Researcher: A phenylalanine in one of the target's loops lies against several side chains of this nanobody. The target is a HEPN domain-containing protein from the Patescibacteria group.

Its sequence is: MEEYKLWLKKTREDLRWTKHNLEVKEYSGTCFSAQQAVEKSLKAYLLFKGKSLRKTHDVIALLKDCIEVDDSFEELEDMIEVLFPYYATTRYPFGDELFTFSKMRAKKAYSAASKIVKFVEEKI

The starting nanobody is: QLQLVESGGGLVQAGGSMRLSCAASRNIFYDIMGWHRQAPGKQRELVAKIIVDLTGYADSVKGRFTISRDNTKNTVYLQMNSLKVEDTAVYYCAAVDVRTGETYWGQGTQVTVSS

Folding the sequences together gives this model.
Amino acid sequence: MEEYKLWLKKTREDLRWTKHNLEVKEYSGTCFSAQQAVEKSLKAYLLFKGKSLRKTHDVIALLKDCIEVDDSFEELEDMIEVLFPYYATTRYPFGDELFTFSKMRAKKAYSAASKIVKFVEEKI
Amino acid sequence: QLQLVESGGGLVQAGGSMRLSCAASRNIFYDIMGWHRQAPGKQRELVAKIIVDLTGYADSVKGRFTISRDNTKNTVYLQMNSLKVEDTAVYYCAAVDVRTGETYWGQGTQVTVSS
């Protein structure tokens, strides 16, 4: 199986996990797995287009790489900015307090991730 | 390179309100911005933090303090309401660039709450 197809499989797994986390009210996990699904989908697209895989969690940087290939990816900028902080804020305790993730925020993350993944799949 | 300049501190009576500002020398979109405080003889502690619109607060200030940001001015605010004498401290603005891990500190502003 081509490498970009494996990344798409992982994307779909993370999106299913995102939905599951939302259903069980694990809102931090929802936001994290939403960011992960999108990160992997952008990596899958770049690999599909023959670009080398970048080891980063910065979905803004990955989106800029995608825009250089196909400028229609500019449509995703607002949704990517919603997801951008979720890797660091779910992985790292900044100070003695954790960030609090609401249901509304988790719902928005799942919606954004779903739309971005659909967009990417239509370009592959 | 990031410079942070705090302002808005001073003397206030218990029960009063005060707003601190932290002006950044560049766009802070990629940063976790925070307010820390250090009371005499105590360790510096996180008070509030923000990235984009995601916030977090220390238990001692929840419901009384609000962190916010204005990205067009590269500025972060701390609105402090219902102030108590124990809120007396030097308040420091801090930034952590989540892309590089670099941490930047302001010089601090004194807040004194009198009984």

How do they meet?

Modeller: Every structure and outcome here is a computed prediction, and none comes from an assay. Numbering is sequential along each chain, with no antibody scheme. That phenylalanine is target F99, touched by K49, I51 and L54 of the binder's CDR2. CDR1 lies against target I60, E81, F84 and F94, while R99 in CDR3 forms a salt bridge with target D58.

Researcher: Is I51L/L54T expected to enhance or reduce affinity?

Modeller: It is expected to reduce it greatly. Binder I51 rests against target P85 and F99, and L54 against target T89, F99, F101 and R105. The mutant has no reliable placement, and the two mutations' effects cannot be separated.

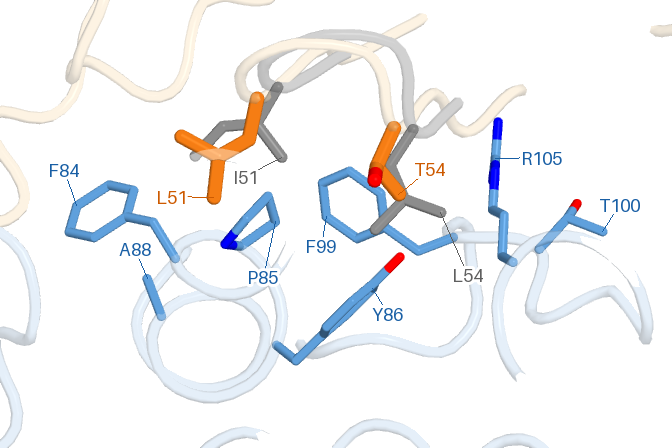
I51L/L54T, with old side chains gray, new ones orange and target residues, including P85, F99 and R105, blue. Dashes in these pictures mark polar contacts in a single prediction; some don't hold up in repeat predictions, and the text doesn't count them.

Researcher: Is I51V/L54D predicted to bind better than the start, worse, or the same?

Modeller: Far worse. It shortens one hydrophobic CDR2 side chain and puts a charge in place of the other, both beside target F99. Lost nonpolar packing is a plausible cause, though the new contacts are too uncertain to describe.

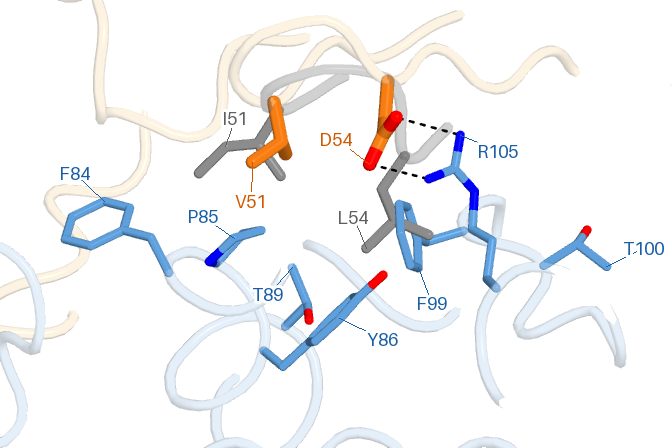
I51V/L54D with target P85, T89, F99 and R105.

Researcher: Does L54D alone weaken or strengthen the modelled association?

Modeller: It weakens it, and no dependable arrangement emerges. Aspartate might pair with target R105, but probably suits the neighbouring phenylalanines poorly. The loss is smaller than with I51V/L54D, suggesting that I51V adds harm in that pair.

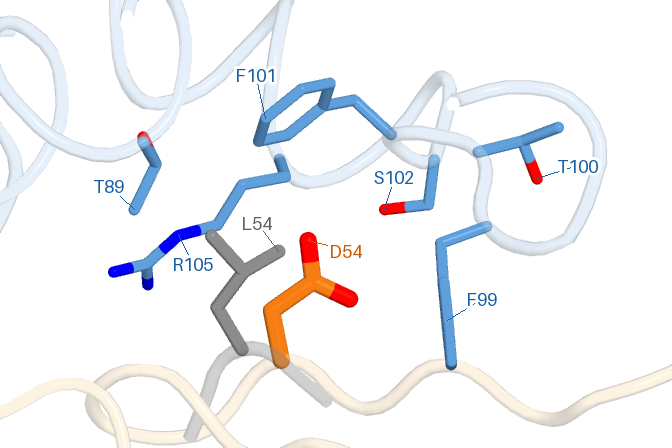
L54D with target F99, F101 and R105.

Researcher: Say whether L54S hurts or helps predicted binding.

Modeller: It hurts badly. Small, polar serine presumably cannot cover target F99 and F101 as leucine does, although where this mutant sits is unclear.

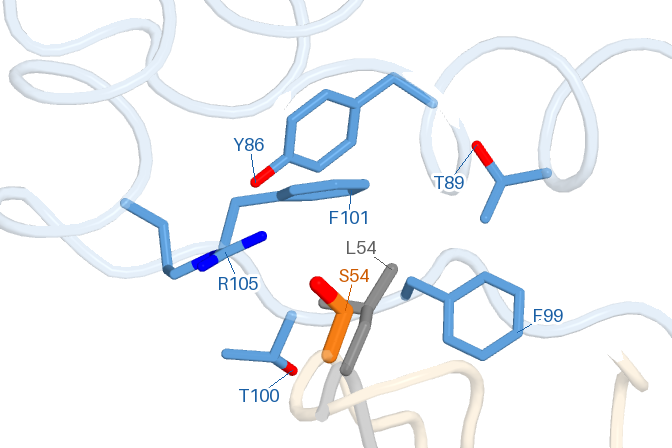
L54S with target T89, F99, F101 and R105.

Researcher: Is predicted binding lost with K49L?

Modeller: No, it's gained, and this becomes the best design so far. In CDR2, K49 hydrogen-bonds to the backbone of target F94 and E97 and touches F99. Leucine instead nestles among target Y92, G95, L98 and F99, suggesting that this loop rewards nonpolar packing over those bonds.

The binder also shifts. Its I32 trades target F94 for Y92, its L46 reaches target L98, and its D59 no longer sits near the like charge of target E97, all of which may contribute.

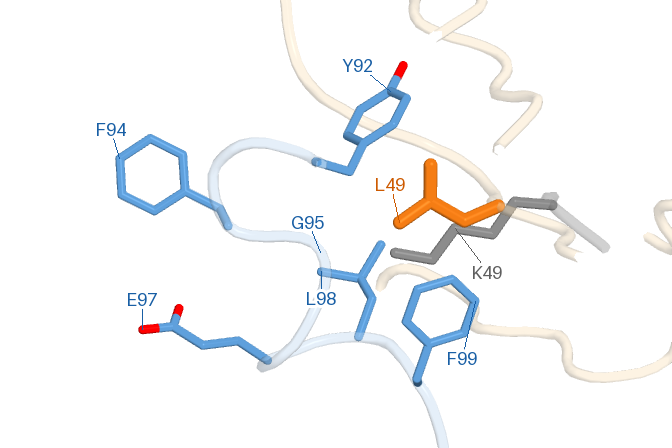
K49L with target Y92, F94, E97, L98 and F99.

Researcher: With K49L carried forward, should T55I raise or lower affinity?

Modeller: It is expected to do neither, so threonine stays. In CDR2, T55 makes a backbone-to-backbone hydrogen bond with target T100. Isoleucine only grazes target L98, F99 and T100, so its extra hydrophobic surface apparently finds little use.

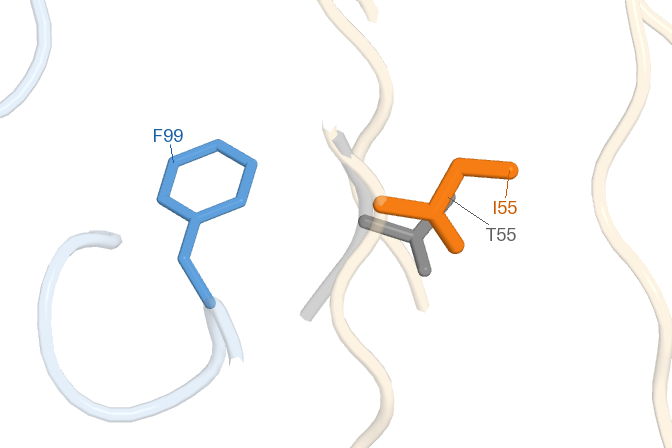
T55I with target F99.

Researcher: How does L49W compare with the best design so far in predicted binding?

Modeller: It is far worse. Tryptophan keeps target L98 and F99 and reaches F94, but loses Y92 and G95. Binder I51 also comes off target F99, so the large ring may be disrupting the packing around it.

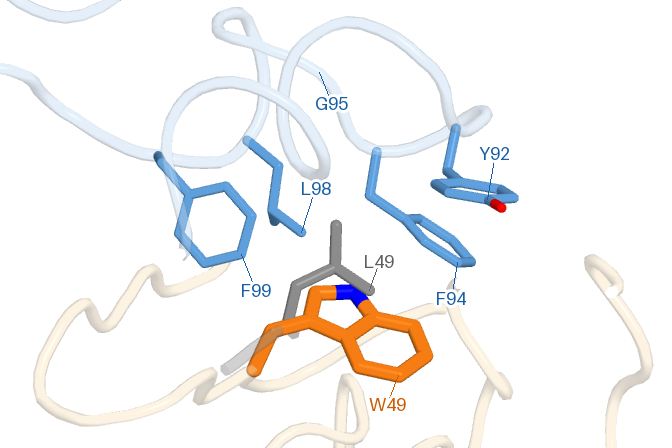
L49W with target Y92, F94, L98 and F99.

Researcher: Does L54Q loosen or tighten the computed association?

Modeller: It loosens it greatly. In the best design so far, L54 lies among target Y86, F99, F101 and R105. Glutamine's polar amide probably suits these aromatic surroundings poorly, but the mutant has no trustworthy structure to confirm that.

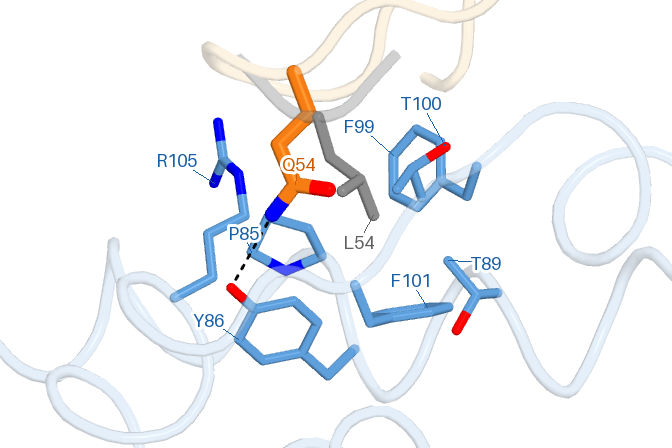
L54Q with target Y86, F99, F101 and R105.

Researcher: Does I32V help or hurt binding in the predictions?

Modeller: Neither, and isoleucine is kept. In CDR1, I32 touches target R91 and Y92, whereas valine touches target A88, Y92 and F99. Binder I51 also picks up target A88, so repacking may offset the missing methyl group.

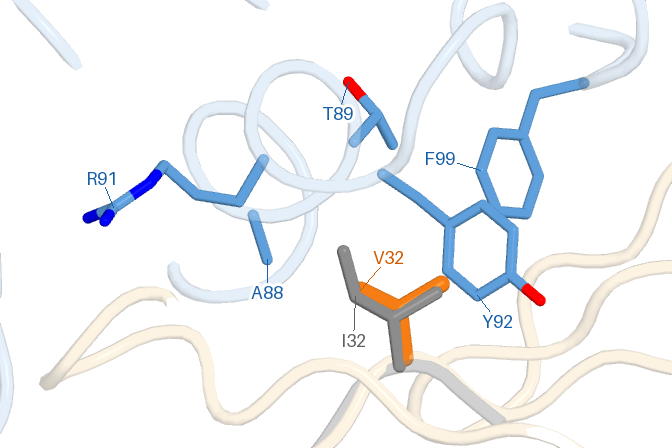
I32V with target A88, R91, Y92 and F99.

Researcher: Is binding expected to be lost with D53W?

Modeller: Yes, predicted binding declines. In CDR2, D53 makes a salt bridge and a backbone hydrogen bond with target R105. Tryptophan lies against target V82, Y86 and R105, but that packing apparently does not repay the lost polar interactions.

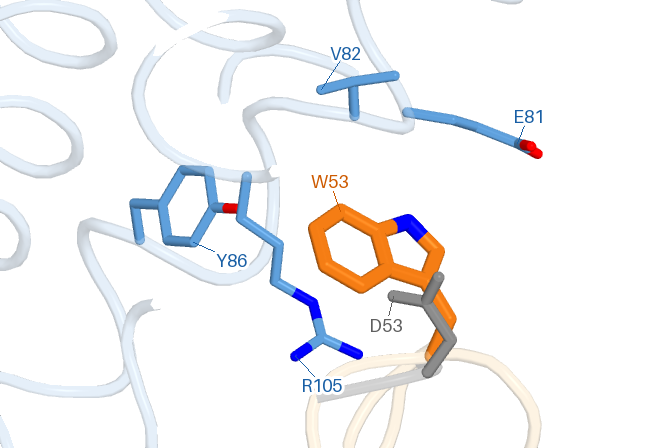
D53W with target V82, Y86 and R105.

Researcher: Is T55H expected to be affinity-enhancing or affinity-reducing?

Modeller: It is expected to be reducing. The backbone bond to target T100 gives way to glancing contact with target F99 and T100. Isoleucine also lacks that bond without a penalty, so the contacts leave this decline unexplained.

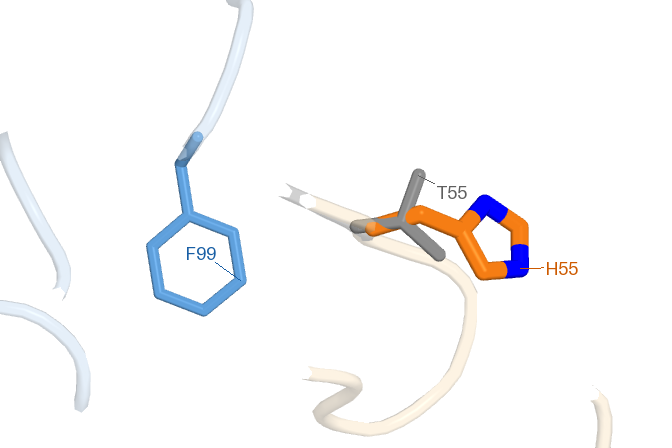
T55H with target F99.

Researcher: Is L54V better, worse or the same for predicted binding?

Modeller: Worse than the best design so far. Valine keeps target F99, F101 and R105 but exchanges Y86 for P85. It is still hydrophobic, so its shorter reach or different branching is the likely problem.

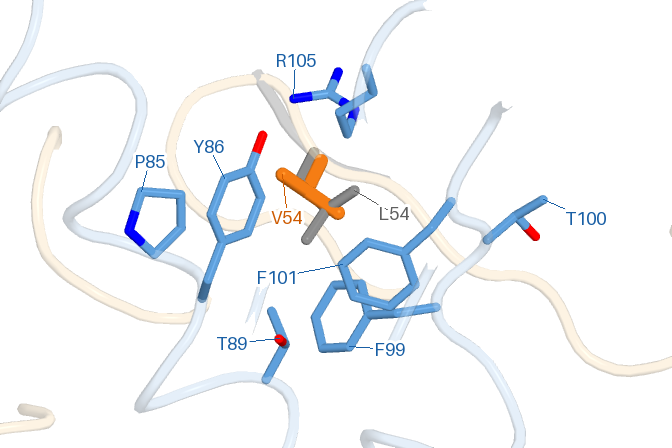
L54V with target P85, Y86, F99, F101 and R105.

Researcher: Does V96F weaken or strengthen the modelled association?

Modeller: It strengthens it, and joins K49L in the best design so far. In CDR3, V96 touches target R91 and Y92. Phenylalanine keeps those and extends to target P93, plausibly covering the loop more fully. The salt bridge from binder R99 to target D58, seen in the starting design, also returns.

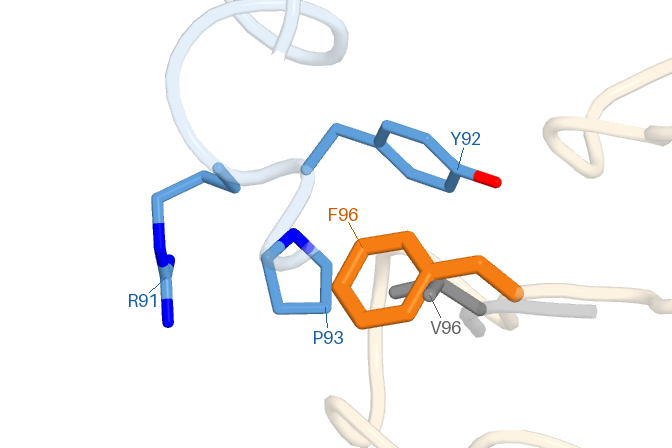
V96F with target R91, Y92 and P93.

Researcher: Say whether L54I hurts or helps that design's computed binding.

Modeller: It hurts greatly. Isoleucine meets target P85, Y86, F99, F101 and R105, just as leucine now does, so these contacts do not explain the drop. Elsewhere, binder I51 loses target F84 and binder H36 gains a hydrogen bond to target Y92. Branching closer to the backbone may unsettle CDR2.

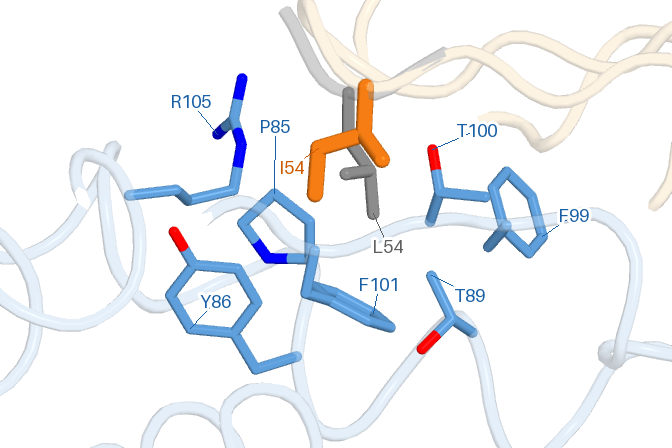
L54I with target P85, Y86, F99, F101 and R105.

Researcher: Is any predicted binding lost with I28V/F29L?

Modeller: No, it improves, and both CDR1 mutations enter the best design so far. Position 28 has no lasting target contact with either residue. Binder F29 rests on target E81, which leucine only brushes. The contacts do not account for the gain, and neither mutation can be credited alone.

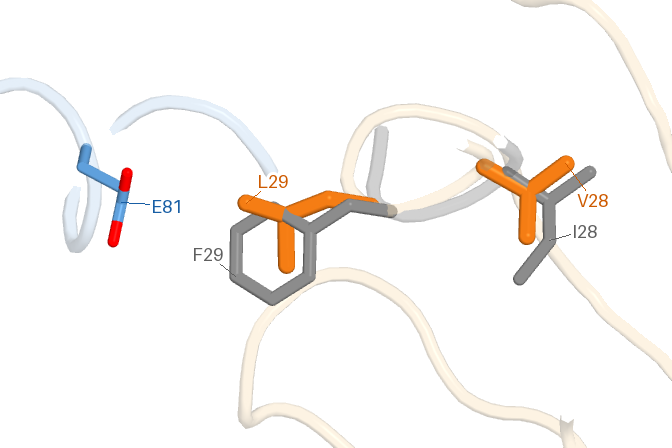
I28V/F29L with target E81.

Researcher: On this new background, should L54I enhance or reduce affinity?

Modeller: It is again expected to reduce it sharply. Its target neighbours match leucine's, but binder I51 again loses target F84, and binder Y57 loses its backbone hydrogen bond with target L98. That fits a disturbance spreading along CDR2.

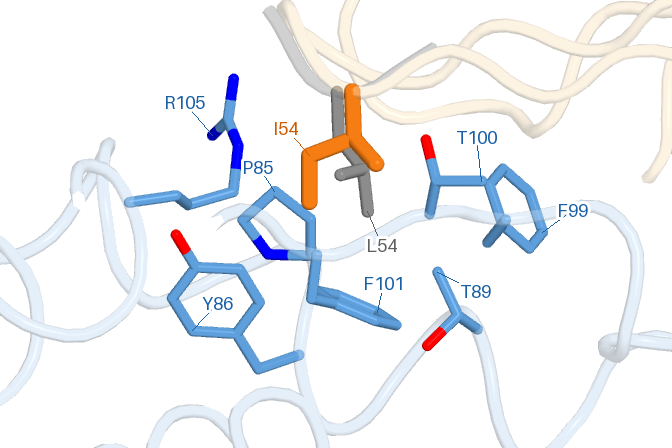
L54I with target P85, Y86, F99, F101 and R105.

Researcher: Is Y30T predicted to bind better, worse or the same?

Modeller: About the same as the best design so far, which keeps tyrosine. In CDR1, Y30 touches target I60, E81 and F84 and hydrogen-bonds to E81. Threonine retains only target F84, but binder L29 settles against target E81, perhaps compensating.

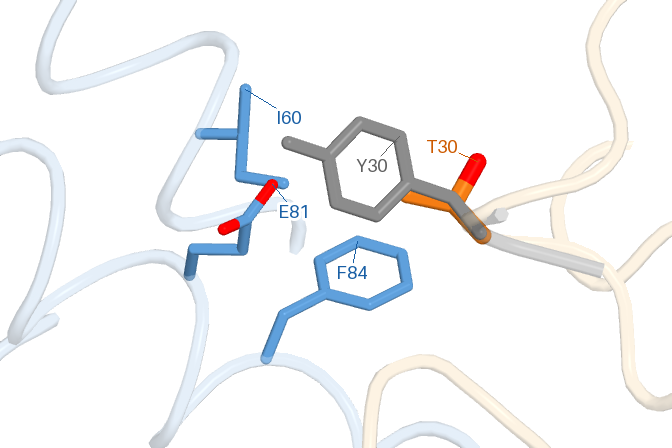
Y30T with target I60, E81 and F84.

Researcher: Does F96L make the computed association weaker or stronger?

Modeller: Weaker. Leucine keeps target Y92 and gains F94, but gives up R91 and P93. Nearby contacts rearrange, with binder L49 losing target Y92, and binder H36 and T103 losing target F94. The broad aromatic ring seems to fit this loop better than either leucine or valine.

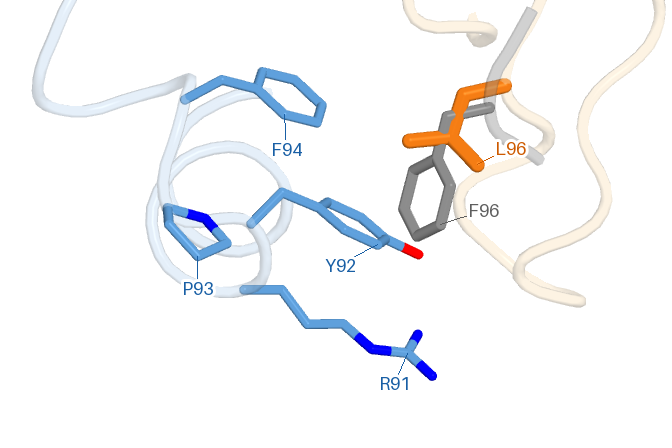
F96L with target R91, Y92, P93 and F94.

Researcher: Which design comes out best overall?

Modeller: The I28V/F29L/K49L/V96F mutant. It is predicted to bind far better than the start, and its interface is modelled with confidence.

Its sequence is: QLQLVESGGGLVQAGGSMRLSCAASRNVLYDIMGWHRQAPGKQRELVALIIVDLTGYADSVKGRFTISRDNTKNTVYLQMNSLKVEDTAVYYCAAFDVRTGETYWGQGTQVTVSS

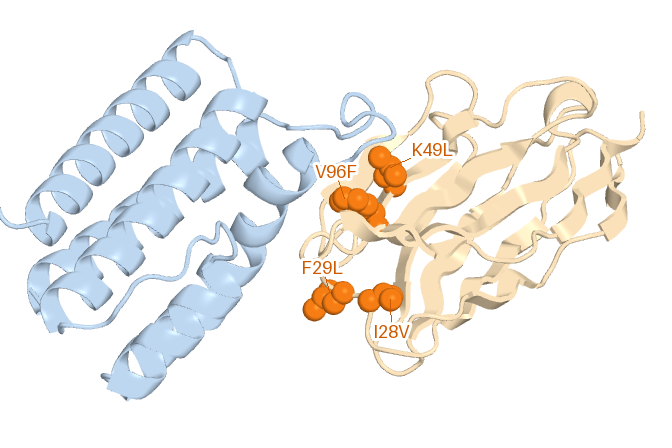
The final complex, with the target pale blue, the binder pale orange and side chains that differ from the start as orange spheres.

Researcher: What does this target want from a binder?

Modeller: The predictions favor closely fitted hydrophobic side chains against the target's aromatic-rich stretch from Y92 to F101. At binder position 49 they favor leucine, against target Y92 and F99. At binder position 96 they favor phenylalanine, across target R91, Y92 and P93. Binder position 54 is especially selective: leucine, among target P85, Y86, F99, F101 and R105, outperforms every replacement tried, including isoleucine.

They also favor keeping binder D53 paired with target R105. Binder I51 supplies further packing and binder R99 bridges to target D58, though neither is varied alone. In CDR1, V28 and L29 are favored as a pair for unclear reasons, while threonine at 30 or valine at 32 makes little difference.

On the binder, the predictions argue against polar, acidic or beta-branched residues at 54, lysine or bulky tryptophan at 49, tryptophan at 53, histidine at 55, and smaller aliphatic side chains at 96.